Interviewer: The target is a Sce7726 family protein from Gammaproteobacteria.

Target sequence: MNDPDIRQLLISRLGKRKSFANERLLEEVALQNGVIRADVVYCSNKLECFEIKSHNDSLKRLVSQGWQYEQSFDLVTLVCATKHLSPALDMIPEWWGLIEVTKSGALKSIRRAKSNPNISISGMVDALTNDESKQFLTSIGHGTGISRLSHSQLRTKIQEVATIASLRQWILNTLPKRKATWKPSIRSRLAQELQLVY

Starting binder: MEEFLKKLQKDKRYRKLMRRFRKDYRDFLKELKKQGLSSEERREQEKQSLFFILRVLAQSNPEAQEYLKKNGFSDELFRKFRKVIFQ

The predicted pose of the binder on its target:
Amino acid sequence: MNDPDIRQLLISRLGKRKSFANERLLEEVALQNGVIRADVVYCSNKLECFEIKSHNDSLKRLVSQGWQYEQSFDLVTLVCATKHLSPALDMIPEWWGLIEVTKSGALKSIRRAKSNPNISISGMVDALTNDESKQFLTSIGHGTGISRLSHSQLRTKIQEVATIASLRQWILNTLPKRKATWKPSIRSRLAQELQLVY
Amino acid sequence: MEEFLKKLQKDKRYRKLMRRFRKDYRDFLKELKKQGLSSEERREQEKQSLFFILRVLAQSNPEAQEYLKKNGFSDELFRKFRKVIFQ
């Protein structure tokens, strides 16, 4: 079973949640200035990341993805083909969730994700674009003199004036707006292909 | 922490896992060079990704977990563990 098939199964399963809202589901989300691309993100009351490893994938980027996910997401769940279960259990943090894609094409929950113990304002800011960070600062009364600030300067400013709770809520309401203005899944796929060239 | 690092080198329960992490970290470093990061940004990524590996390895060792909670991932520990993972 390939990645698009697993993705469809995962999205269908998320769609069965009592509180599911399609506008809060995103695919191929570019974060950290394009350093990472999250396969599926769901913006419930927590920022949920689902990483997909199909039968044809390897686990070789798990280290880089793992560190980077710990910066930004409240919940991280690995969704992987059966062959990856044993090695994944040894290589991921205990707080990550794990879902098996069985040979028959079913999703089997191995364990639920727990809340990220390492969440930080600095990491959460990396989930936002510079424009989104400026919009956040403006919304909390700190919009003066920020138009030319770099990403690093915006992060520092937000760390000085925001709480984790306020920033989380902003991110949960801001990421869905990306769907309304453009199709990040198409651009993210093209960026992924171009990364192999660049 | 010294005793845990010795276990990672000598105890065969960790041998296969250490080989997997060594390969993954080496591949990560190669990809990191391609990203056009400053020297400071690259070093931070190298340190934090290695710290992630050590936290995962330490999950089964309460004393190592407690040490990392209390002391974090100092430059000294980074250098020591880097040597351990590449041996």

Designer: Every structure and binding outcome here comes from computation, not experiment.

Interviewer: Is the first trial, L17F/Q45E, expected to increase the binder's affinity?

Designer: No, a large decrease is expected. In helix 2, L17 rests against the target's D90; in helix 3, Q45 touches and hydrogen-bonds to the target's W67. The variant has no reliable placement, so neither the larger ring nor the new charge can be singled out.

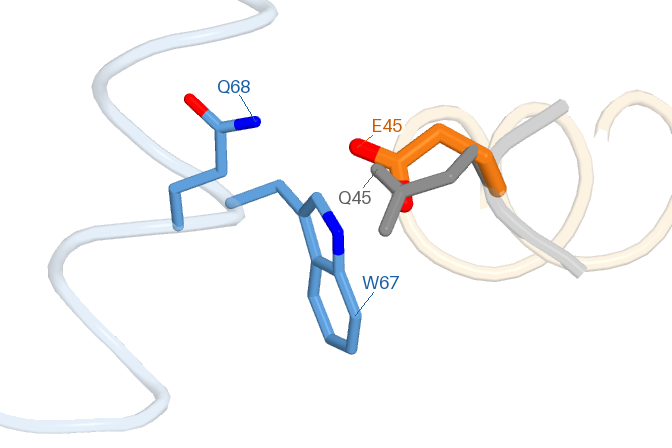
Q45E overlaid on the earlier pose near target W67 and Q68, with the old side chain gray, the new orange and target residues blue. Throughout, dashed lines are the polar contacts of just the one model drawn; a bond that most other predictions lack is treated as absent in the text.

Interviewer: Would R20K/F28G/R55Q outcompete the incumbent, our best design so far?

Designer: No, it is predicted to lose badly. R20 contacts target P87 and M91, F28 meets target S64, and R55 forms a salt bridge with target E70. Glycine removes a ring and loosens helices, while glutamine cannot form that bridge. Either may contribute, but no convincing complex emerges.

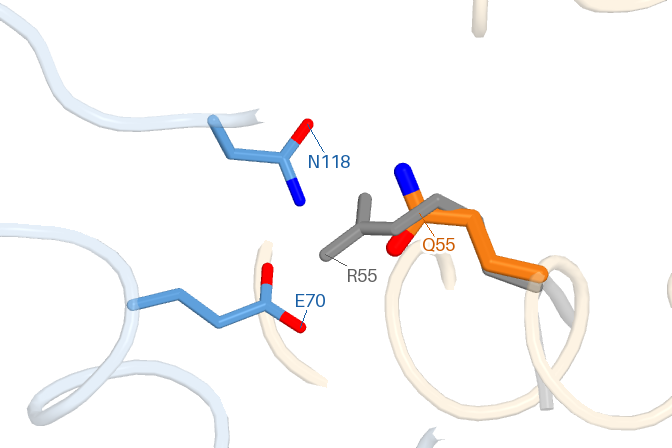
R55Q overlaid on the earlier pose near target E70 and N118.

Interviewer: Does V56M make the binder stickier?

Designer: No, less sticky in the model. Both side chains sit against target M91, I92 and P93, but the binder's R20 loses target M91 and its Q59 stops packing against target E94. Perhaps long, flexible methionine unsettles its neighbours.

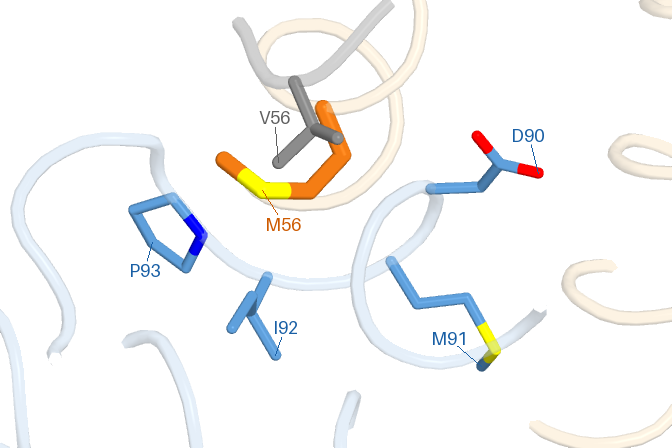
V56M with target D90, M91, I92 and P93.

Interviewer: Is Q9K bad news for binding?

Designer: No, it's predicted to be good news, and becomes the incumbent. Position 9, in helix 1, has no lasting target contact either way. The binder's S49 gains a hydrogen bond to the backbone of target V63, while its F52 loses that valine. Any benefit is presumably indirect.

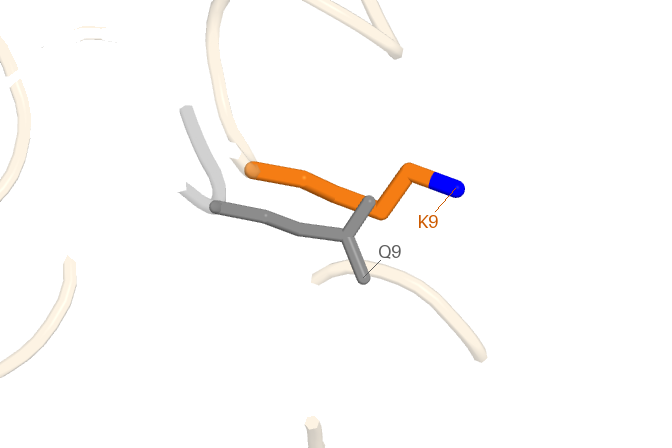
Q9K, with no target residue near enough to draw.

Interviewer: Should D24R/Q45R/Q59M raise affinity?

Designer: No, a steep fall is expected, with no dependable pose. D24 lies against target K60 and V63, Q45 against target W67, and Q59 hydrogen-bonds to the target backbone at I92 and E94. Arginine 24 could be repelled by that lysine, and methionine's side chain cannot replace those bonds, though their effects are inseparable here.

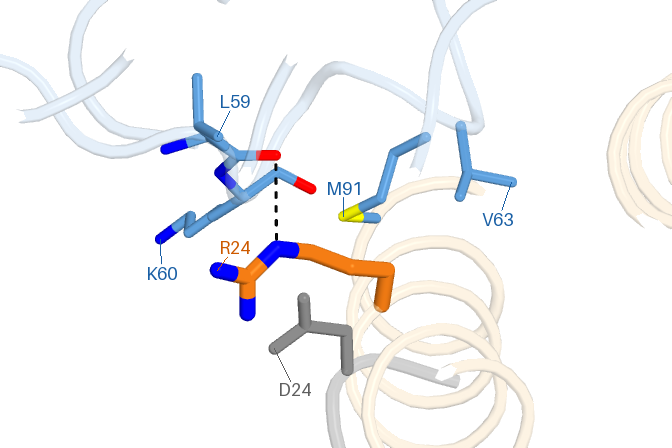
D24R with target L59, K60, V63 and M91.

Interviewer: Would S49F/F52Y beat the incumbent?

Designer: Yes, the model suggests it would, and both swaps carry forward. In helix 3, position 49 trades its backbone hydrogen bond for packing against target V63 and W67. Y52 keeps the target's G66, W67, E70 and P93, gaining V63 and losing W96. Covering this largely nonpolar patch with two rings plausibly outweighs the contacts that binder D24 and F28 give up.

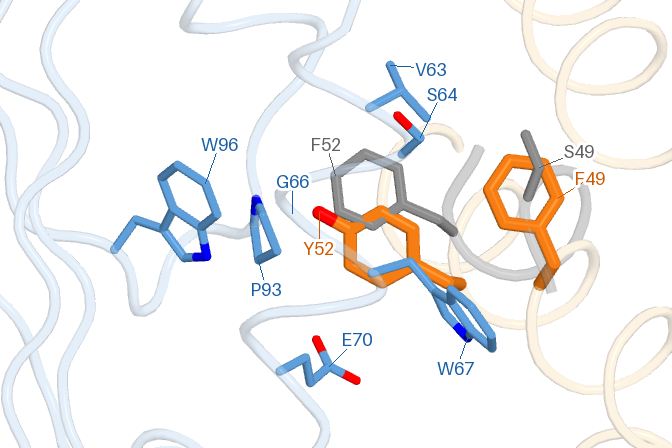
S49F/F52Y with target V63, G66, W67, E70 and P93.

Interviewer: Does Q48E give a stickier binder?

Designer: No, about equally sticky by prediction, so Q48 stays. Glutamine and glutamate are similar in shape and both lean on target W67, suggesting the charge matters little here.

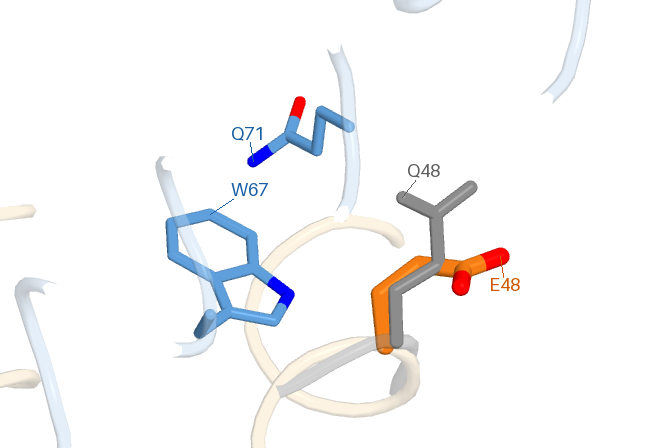
Q48E with target W67 and Q71.

Interviewer: Is Q35R bad for binding?

Designer: Neither good nor bad in the model, and it isn't kept. In helix 2, the binder's Q35 only grazes the target's V35. Arginine also brushes target Q68, while binder Q48 loses target W67. The position looks peripheral.

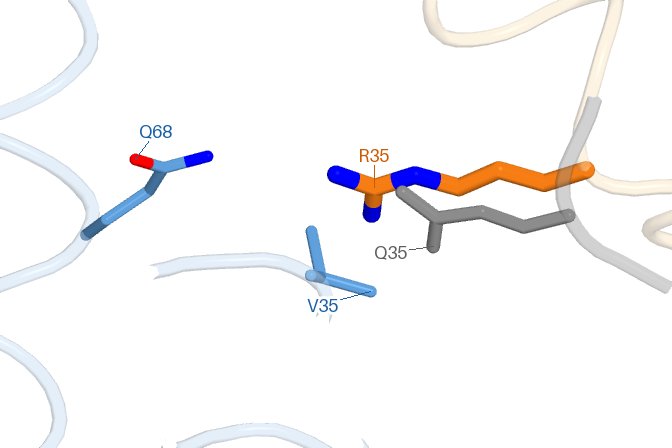
Q35R with target V35 and Q68.

Interviewer: Is an affinity gain expected from F21Y/F28M/Y52L?

Designer: No, a large loss is expected. The original rings contact the target around V63 and W67. The variant lands elsewhere, with Y21 and L52 on target L190, Y21 hydrogen-bonded to target E193, and M28 on target W182. Removing two rings and making another more polar may leave too little to hold the original site.

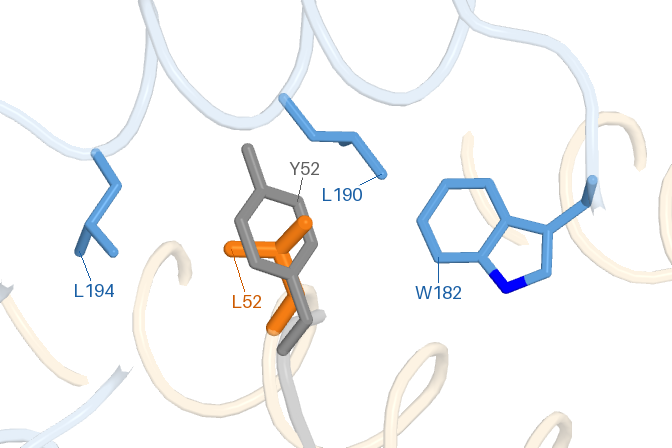
Y52L, with the old binder overlaid on the new pose, near target W182, L190 and L194.

Interviewer: Would R20Y outcompete the incumbent?

Designer: Probably not; they are modelled as evenly matched, so R20 remains. Tyrosine keeps target M91 but gives up arginine's hydrogen bonds to the target backbone at L59 and K60. A new salt bridge between binder R13 and target D90 may compensate.

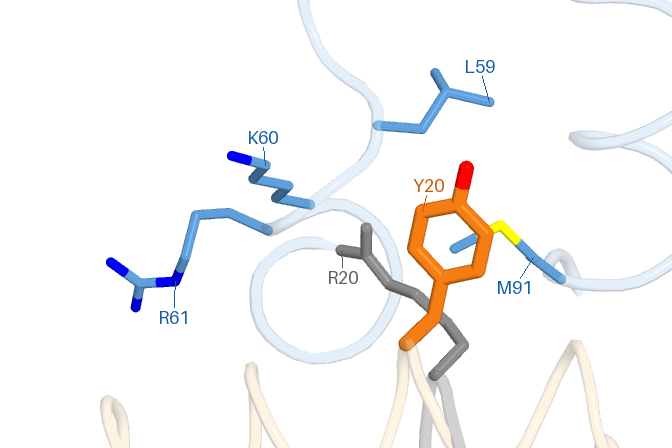
R20Y with target L59, K60, R61 and M91.

Interviewer: Does Y52W make it stickier?

Designer: No, far less sticky in the prediction. Tryptophan touches the same target residues as tyrosine, and even adds a hydrogen bond to target E70. The contacts don't explain the drop, though the double ring may be too bulky to sit comfortably.

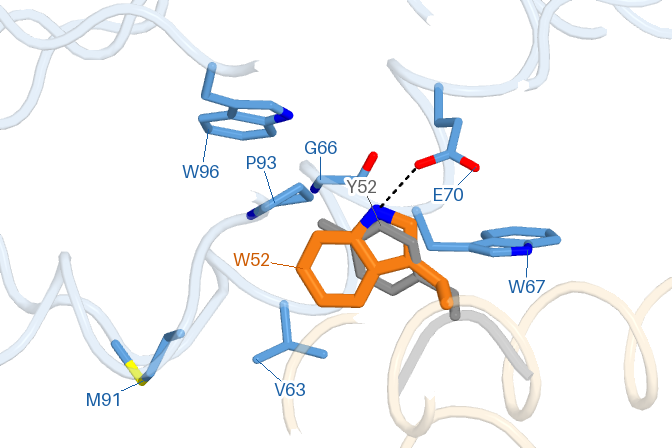
Y52W with target V63, G66, W67, E70 and P93.

Interviewer: Is F21D bad news?

Designer: Yes, it's predicted to be. F21, in helix 2, presses against target V63, whereas aspartate scarcely reaches target M91. Binder D24 loses that valine too. A short, charged side chain is probably poor cover for this greasy surface.

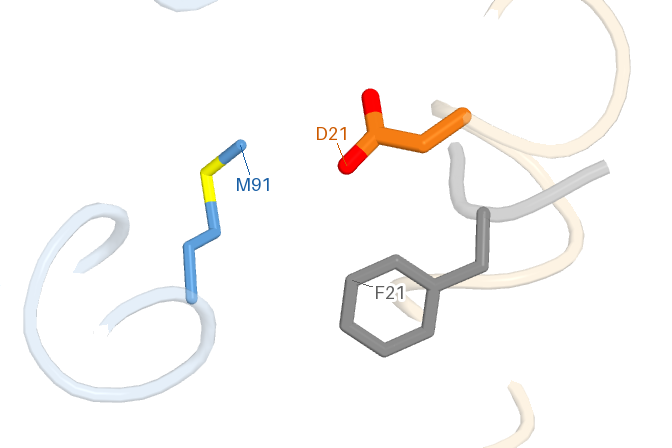
F21D, with the old binder overlaid on the new pose, near target M91.

Interviewer: Is E31D/Q45I/V56I expected to increase affinity?

Designer: Yes, an increase is expected, making this the incumbent. E31 has no persistent partner, but D31 forms a salt bridge with target R61. I45 offers target W67 a nonpolar neighbour, and I56 keeps target M91, I92 and P93 while staying branched like valine. Binder R13 also pairs with target D90, and binder D24 gains target R61 and a backbone hydrogen bond at V63. No single swap can claim the credit.

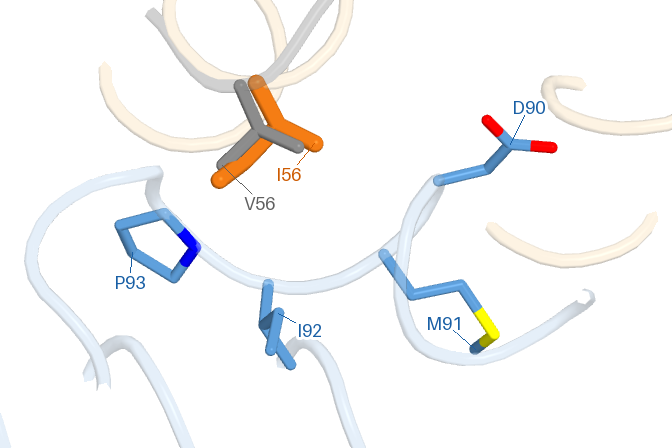
V56I with target D90, M91, I92 and P93.

Interviewer: Would D24N/F28W win against the incumbent?

Designer: No, it is predicted to lose. N24 keeps the hydrogen bonds to target V63 and S64 but forfeits the salt bridge to target R61, which binder D27 also stops touching. W28 meets target S64 and W67 just as phenylalanine does. The missing charge is a plausible cause, though the extra bulk could contribute.

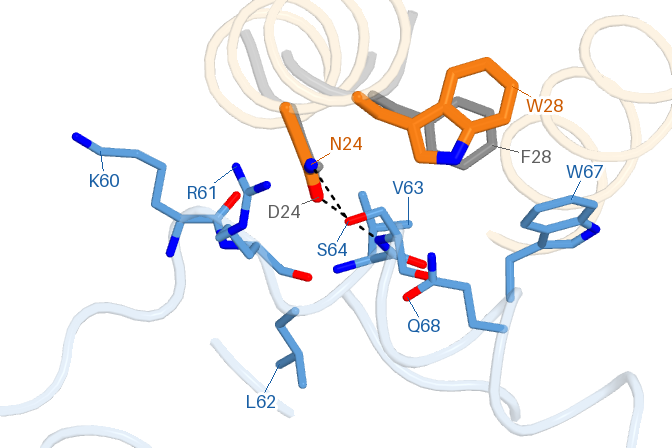
D24N/F28W with target R61, V63, S64 and W67.

Interviewer: Is the binder stickier with D31H/Q59K?

Designer: No, it's modelled as less sticky. H31 loses the bridge to target R61 and finds no replacement. K59 hydrogen-bonds to the target backbone at L89 and I92 instead of I92 and E94, and leaves P93. The bridge from binder R13 to target D90 also goes, so both ends of the interface may suffer.

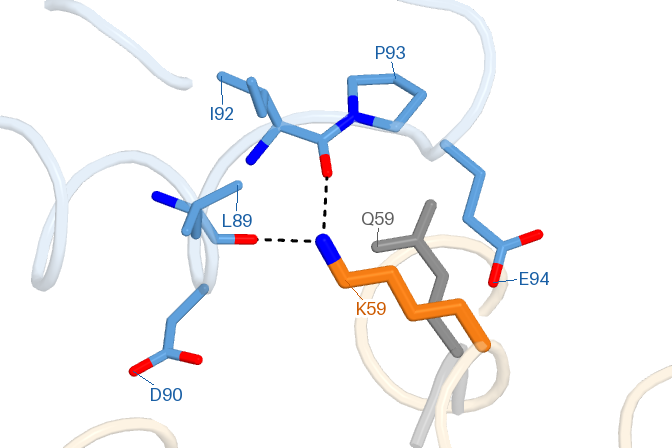
Q59K with target L89, I92, P93 and E94.

Interviewer: Is R20Q/F49A/Y52W bad for binding?

Designer: Yes, very bad by prediction. Position 20 moves from grazing target M91 to packing against it, but A49 keeps only target W67, dropping V63 and S64. W52 trades target V63 for W96, and binder D24 loses its backbone hydrogen bonds. Y52W fares badly alone too, so the cost of shrinking F49 is uncertain.

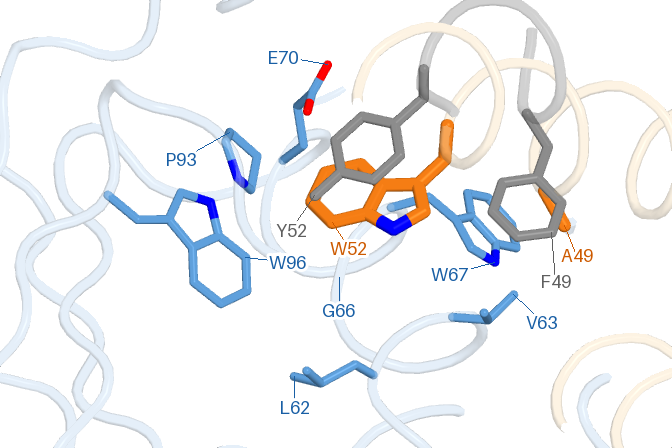
F49A/Y52W with target V63, W67, E70, P93 and W96.

Interviewer: Should D27E increase affinity?

Designer: No change is expected, so D27 stays. Both acids lie against target R61, and the extra length adds no new partner.

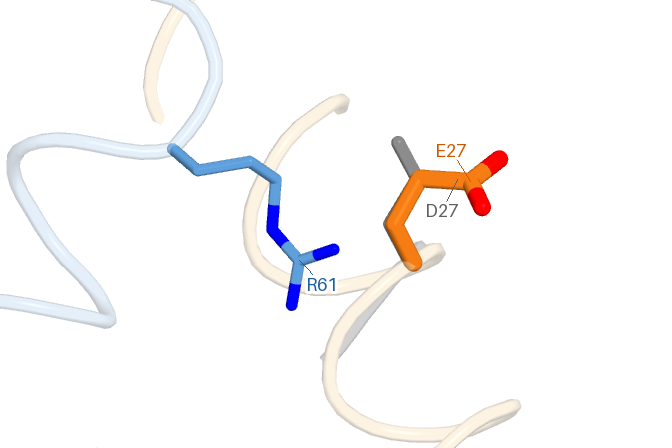
D27E with target R61.

Interviewer: Which design comes out best overall?

Designer: The one carrying Q9K/E31D/Q45I/S49F/F52Y/V56I, predicted to bind far better than the start, with a confidently modelled interface.

Its sequence: MEEFLKKLKKDKRYRKLMRRFRKDYRDFLKDLKKQGLSSEERREIEKQFLFYILRILAQSNPEAQEYLKKNGFSDELFRKFRKVIFQ

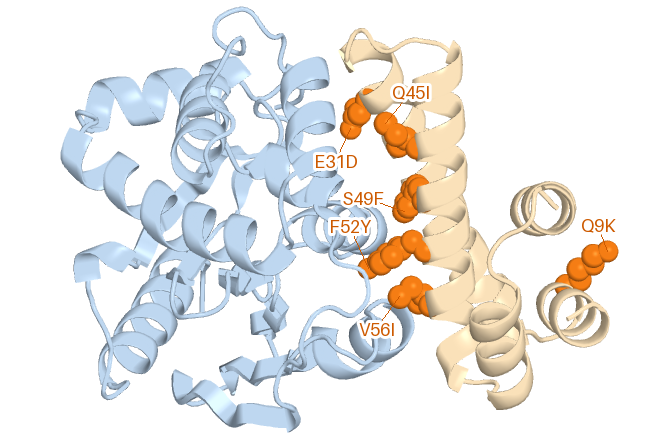
The final complex, target pale blue and binder pale orange, with side chains that differ from the start as orange spheres.

Interviewer: What does this target want from a binder?

Designer: The predictions favor nonpolar cover for the target's V63, W67 and M91 to P93, supplied by binder helices 2 and 3. That means rings at F21, F28, F49 and Y52, and branched side chains at I45 and I56. Around that core they favor acids at binder 24 and 31 facing target R61, arginines at 13 and 55 facing target D90 and E70, and Q59 bonding to the target backbone. Much of this rests on combined swaps, while lysine at binder 9 helps on its own for unclear reasons.

Binder positions 20, 27, 35 and 48 tolerate the single swaps tried. The clearest things to avoid are tryptophan at 52, aspartate at 21 and methionine at 56, and the predictions also lean against removing the acids that pair with the target's R61.